User: What is the target, and where is its site?

Model: It is a lipocalin-like domain-containing protein from Dyadobacter. The site spans several strands and neighbouring loops.

User: Here are the sequences.

Target: MTMKRSITTIFRNACMVGALFMFCSITSCGKSEVDPETDDTEQTGTFKIDGVEYKGKTSVQTFTNGNYSILCENDSPYKFIQITFHSKAEAEKGGTFKAEDYKMDIPSGSANVGIDGNTYNPDGNSVIIVSGKKITLSTLKLNQTGGGTKTATIQSAAISF

Starting nanobody: QVQLVESGGGLVQPGGRLRLSCAASGFTFSNAIMQWYRQSPGTERELVAAINDNGVWTDYGDSVKGRFTISRDNAKTTVYLEMNSLKPEDTATYYCSARQRIDEYWGRGTQVTVSS

A model of the two together, with the target as the first chain:
Amino acid sequence: MTMKRSITTIFRNACMVGALFMFCSITSCGKSEVDPETDDTEQTGTFKIDGVEYKGKTSVQTFTNGNYSILCENDSPYKFIQITFHSKAEAEKGGTFKAEDYKMDIPSGSANVGIDGNTYNPDGNSVIIVSGKKITLSTLKLNQTGGGTKTATIQSAAISF
Amino acid sequence: QVQLVESGGGLVQPGGRLRLSCAASGFTFSNAIMQWYRQSPGTERELVAAINDNGVWTDYGDSVKGRFTISRDNAKTTVYLEMNSLKPEDTATYYCSARQRIDEYWGRGTQVTVSS
């Protein structure tokens, strides 16, 4: 992904070209560059899905609608967990979040969990806990949305961001 | 390089219809959630419709529900927005967007103008 934007690694000059082109200012044309003299502390996590333990690096993104997403990826074999919150401010403040059905816009006080390229709804009333910018959750069953048949069980996750 | 190219915009009278298309390339289209946004002058960008990777989950903004239909053709790597019963308040630039994990991609937009 040569056009990949990483808010955690590279942020430089937006497409700032005067008033007529201001519509680009909220899209991905505001790319950032890595500052070689300034390193962010790398964040990591662990997660267990369907009895298999994974670990990896954490990445974050604020989407254009304001929803804030945290991704933890295991490289080999490739596997991830992704948690999306209503906003960066809510996720960083922490607290207890409802495990929410997949939605275009995640409501305040909720988070949605995904584990691959599909969309999932939680089964049951599990919660997602954030304290000190660390996400923890225990047993969470996921059912694929839209009449899909895939399911998965997350036994645990502990993800710093 | 990821590209999203919208087409099908134009001038239409109230009560008319339009079909927008968004041709996608440079990523695995069948793994992406596709969305349509719109922005009118003086307003914030509004999420209009979304469709999941296999096309069976869809959702719509309240202002367009029942009038607009999102669909996708994974073989043609294209997402569509069928717009019926158009109103002057639907006048906006319509943007195609893709989400894939934490990546978010945008098209340049296509103008829709609903005017008598």

How should I read the results?

Model: All structures and binding changes are computed, not measured. Numbering is sequential along each chain, without an antibody scheme. Each design makes substitutions in the incumbent, the best binder so far.

User: What's the verdict on aspartate 59 to lysine with glutamate 104 to asparagine?

Model: Unfavourable, with much weaker predicted binding. Framework-adjacent Asp59 of CDR2 rests on the target's Met104, while Glu104 in CDR3 meets its Phe63 and hydrogen-bonds to Thr64. The variant has no reliable pose, and neither substitution can be singled out.

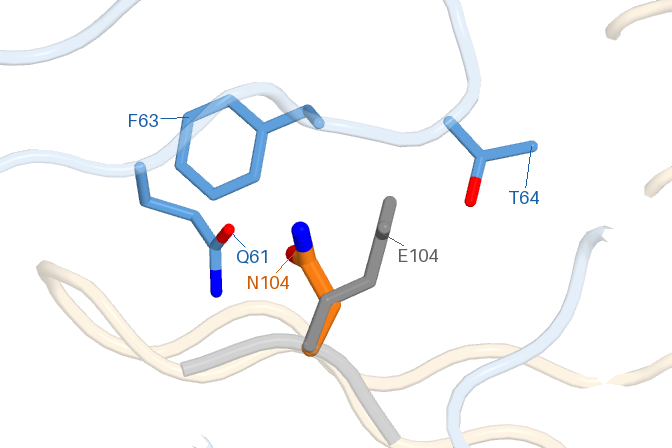
Glutamate 104 to asparagine, overlaid on the earlier pose, with the old side chain gray, the new orange, and target Gln61, Phe63 and Thr64 blue. Throughout, dashed lines are the polar contacts of just the one model drawn; the text counts only contacts that most of the models share.

User: Is the binder worse than the incumbent after isoleucine 33 to leucine and glutamate 104 to glutamine?

Model: Yes, it is predicted to bind far worse. In CDR1, Leu33 keeps the target's Tyr102 but loses Thr119, and the pose moves. Gln104 retains glutamate's contacts, so any cost of removing the charge remains unclear.

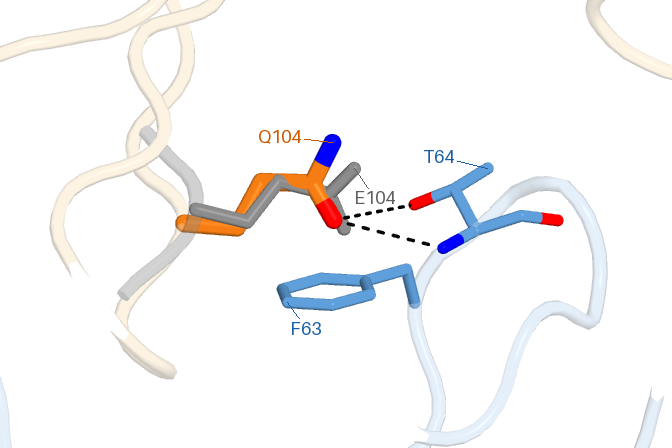
Glutamate 104 to glutamine beside target Phe63 and Thr64.

User: Is arginine 99 to serine worth pursuing?

Model: No, predicted binding is much worse. Arg99 in CDR3 lies against the target's Phe63 and hydrogen-bonds to Asn65. Serine, probably too short, only grazes Phe63, and the binder shifts.

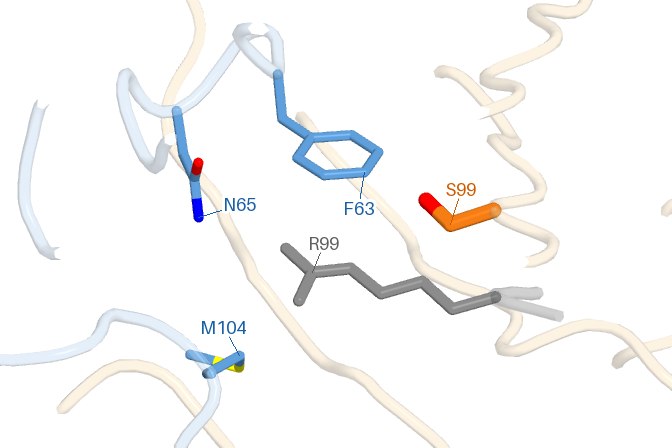
Arginine 99 to serine near target Phe63, Asn65 and Met104.

User: Does arginine 101 to tyrosine weaken or strengthen the grip?

Model: It greatly weakens the modelled grip. This CDR3 position keeps the target's Phe80 and a backbone hydrogen bond to Gln82, but trades Leu71 for Thr2 in an altered pose. A rigid ring may fit less well than arginine's flexible chain.

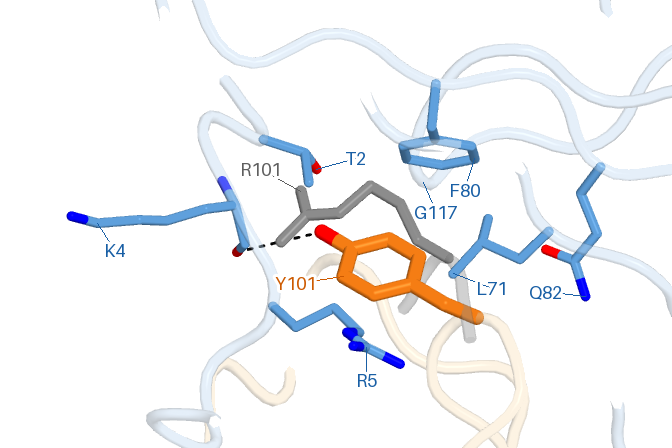
Arginine 101 to tyrosine with target Thr2, Leu71, Phe80 and Gln82.

User: Are aspartate 53 to lysine and aspartate 103 to alanine tolerated together?

Model: No, much predicted affinity is lost, and no dependable pose emerges. Asp53 in CDR2 only brushes the target's Gly117 and Asn118, and Asp103 in CDR3 its Lys4. Such faint contacts don't explain the loss.

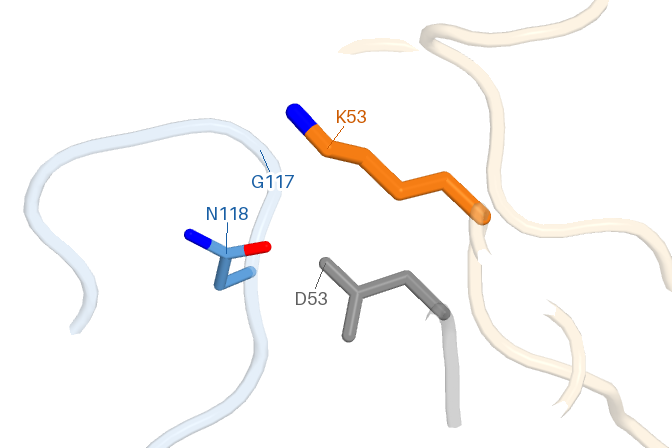
Aspartate 53 to lysine near target Gly117 and Asn118.

User: Predict how tyrosine 105 to lysine affects complex formation.

Model: It is predicted to be about unaffected, so the incumbent stays. The pose shifts, but neither side chain at this CDR3 position holds a lasting target contact.

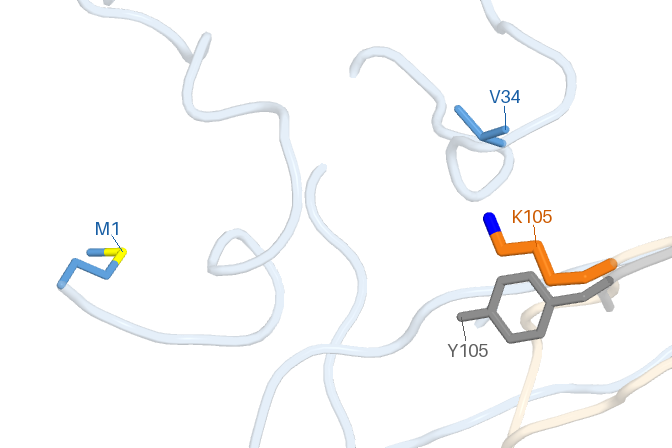
Tyrosine 105 to lysine with target Met1 and Val34.

User: What's the verdict on isoleucine 102 to tyrosine?

Model: Strongly unfavourable in the prediction. Ile102 in CDR3 sits on the target's Ser59, Gln61 and Leu71, its backbone hydrogen-bonding to Gln61. Tyrosine yields no trustworthy pose, perhaps because its ring is too bulky for this strand surface.

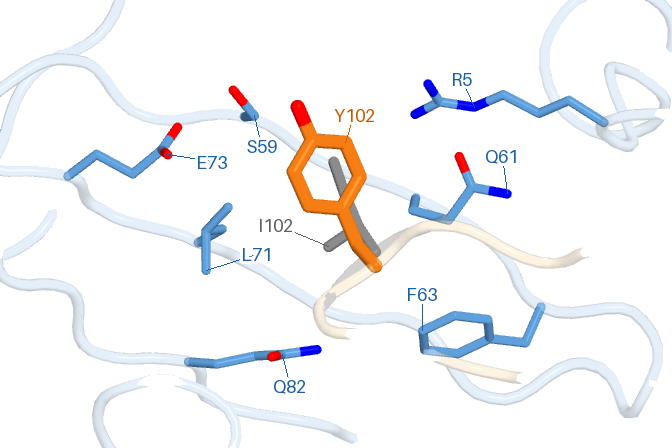
Isoleucine 102 to tyrosine among target Ser59, Gln61 and Leu71.

User: Is binding worse after asparagine 54 to histidine and aspartate 103 to asparagine?

Model: No, it is predicted to be about the same, and neither is kept. As the pose adjusts, His54 in CDR2 firms up a marginal contact with the target's Gln144, while Asn103 loses the faint touch on Lys4.

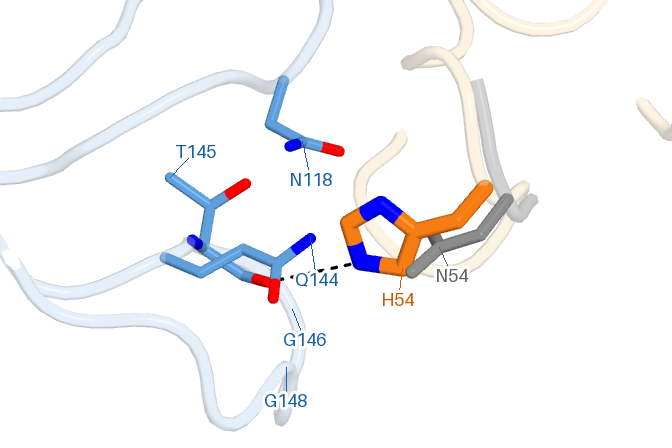
Asparagine 54 to histidine near target Asn118 and Gln144.

User: Is aspartate 53 to histidine worth pursuing?

Model: Yes, it is predicted to bind better and becomes the incumbent. Where aspartate skims the target's loop, histidine packs against Asn118 and hydrogen-bonds to it. A ring offering both surface and polar atoms apparently outweighs the binder's Ile33 slipping off target Tyr102 in the new pose.

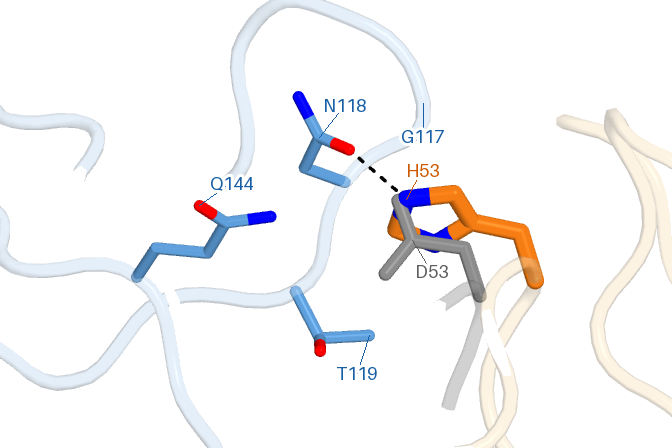
Aspartate 53 to histidine beside target Gly117 and Asn118.

User: Do isoleucine 102 to leucine and tyrosine 105 to phenylalanine weaken or strengthen the grip?

Model: They strengthen the predicted grip, and both carry forward. Leu102 keeps the target's Ser59, Gln61 and Leu71 and adds Val60 and Ser69, while position 105 still has no steady partner. Leucine's different branching may fit the strands better, though it is not tested alone.

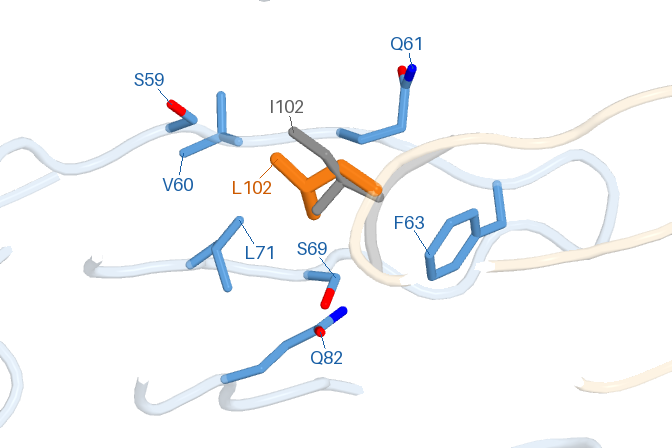
Isoleucine 102 to leucine against target Ser59, Val60, Gln61, Ser69 and Leu71.

User: Are valine 56 to lysine and arginine 101 to histidine tolerated?

Model: No, predicted affinity falls sharply. In the incumbent, Val56 in CDR2 touches the target's Gly146, and Arg101 covers its Leu71 and Phe80. The variant's pose is uncertain. A ring at 101 may again fit poorly, but lysine could also be responsible.

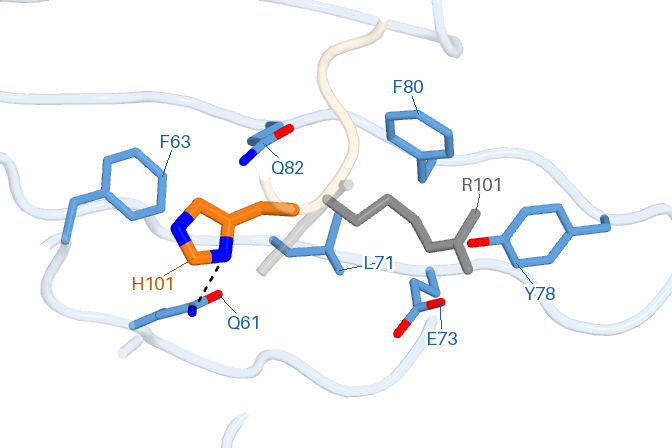
Arginine 101 to histidine near target Leu71, Phe80 and Gln82.

User: Predict the effect of asparagine 52 to tyrosine on complex formation.

Model: It is predicted to be strongly disfavoured. This CDR2 position gains packing on the target's Tyr102 but loses its hydrogen bond to Thr119. The binder's His53 and Trp57 also lose packing on target Asn118 and Lys103, respectively, suggesting that the ring crowds the loop.

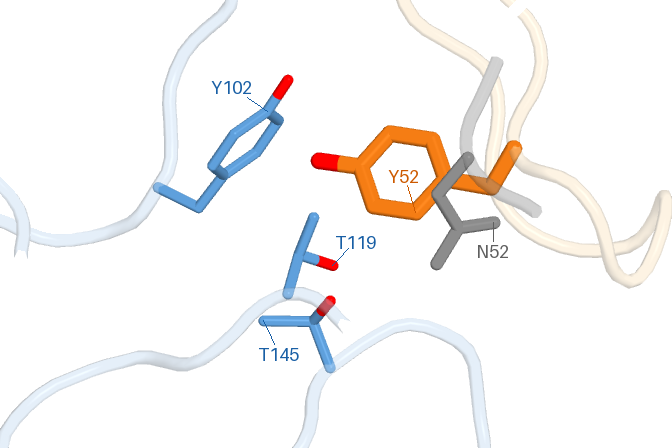
Asparagine 52 to tyrosine beside target Tyr102 and Thr119.

User: What's the verdict on isoleucine 33 to arginine with valine 56 to aspartate?

Model: Favourable: predicted binding improves, making this the incumbent. Ile33 hardly reaches the target, whereas Arg33 hydrogen-bonds to its Tyr102 and Met104 backbone and packs against Met104. Asp56 keeps target Gly146 and adds a hydrogen bond to the Gly147 backbone. The shifted pose also brings framework Tyr37 onto target Thr64 and Asn65, and framework Leu47 onto Asn65. Polar side chains plausibly suit these exposed backbones, but the credit cannot be divided.

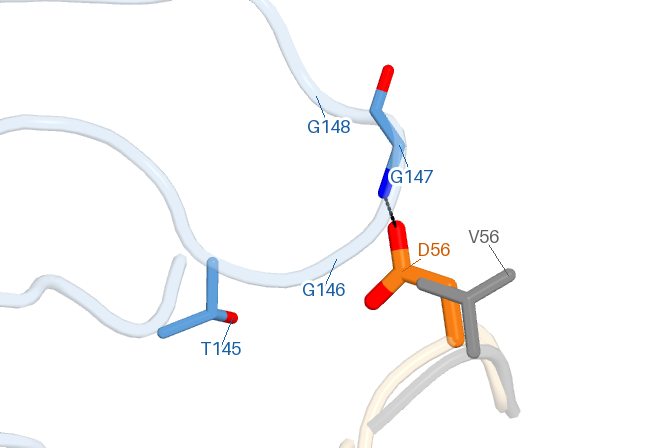
Valine 56 to aspartate beside target Gly146 and Gly147, with the old binder overlaid on the new pose.

User: Is the binder worse after aspartate 59 to glutamate?

Model: No, predicted binding is similar, and aspartate stays. Both acids hydrogen-bond to the target's Met104 backbone, and the longer glutamate also reaches Lys103. The binder repositions, its Arg33 changing partners and its Tyr37 losing contacts, so gains and losses may cancel.

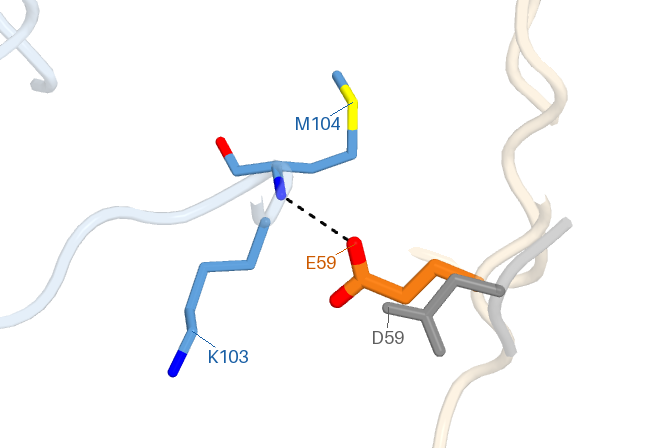
Aspartate 59 to glutamate beside target Lys103 and Met104, with the old binder overlaid on the new pose.

User: Is leucine 102 to arginine with phenylalanine 105 to leucine worth pursuing?

Model: No, it is predicted to bind far worse. Arg102 forms a salt bridge with the target's Glu73 but gives up Val60, Ser69, Leu71 and the backbone bond to Gln61. Position 105 loses only a glancing contact with target Lys4. The pose moves, costing the binder's Asn52 and His53 a hydrogen bond each. Lost packing at 102 is the likelier cause, though not isolated.

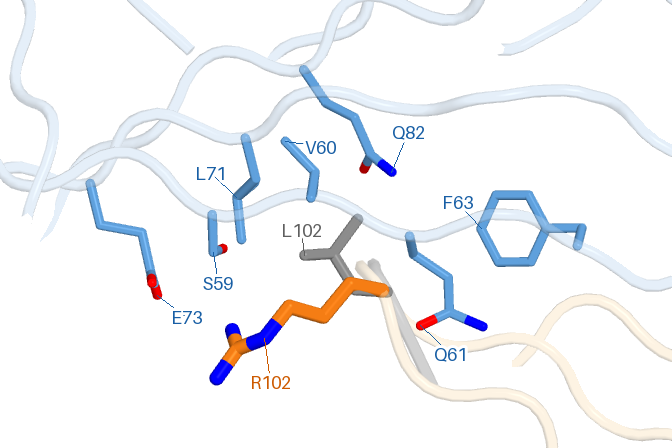
Leucine 102 to arginine among target Ser59, Gln61, Leu71 and Glu73.

User: Which design is best overall?

Model: The one carrying Arg33, His53, Asp56, Leu102 and Phe105. It is predicted to bind far better than the start, with a confidently modelled interface.

Sequence: QVQLVESGGGLVQPGGRLRLSCAASGFTFSNARMQWYRQSPGTERELVAAINHNGDWTDYGDSVKGRFTISRDNAKTTVYLEMNSLKPEDTATYYCSARQRLDEFWGRGTQVTVSS

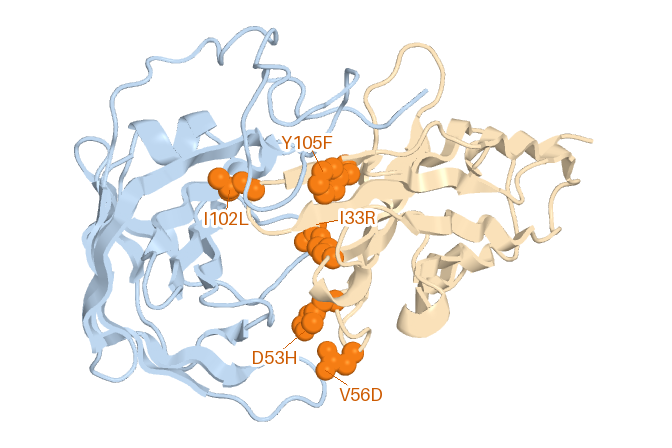
The final complex, with the target pale blue, the binder pale orange and changed side chains as orange spheres.

User: What does this target want from a binder?

Model: On the strands, the predictions favour a medium aliphatic side chain at binder position 102 and long arginines at 99 and 101, against target Phe63, Leu71 and Phe80. The binder's Glu104 hydrogen-bonds to target Thr64, with framework Tyr37 and Trp106 alongside.

At the target's loops, they favour hydrogen-bonding partners: Asn52 for Thr119, His53 for Asn118, an acid at 59 for Met104 and, as a pair, Arg33 for Tyr102 and Asp56 for Gly147. The binder's Trp57 supplies broad packing, while 54 and 105 seem more forgiving.

They disfavour tyrosine at 52, 101 or 102, shortening 99 to serine, and probably trading packing at 102 for a salt bridge.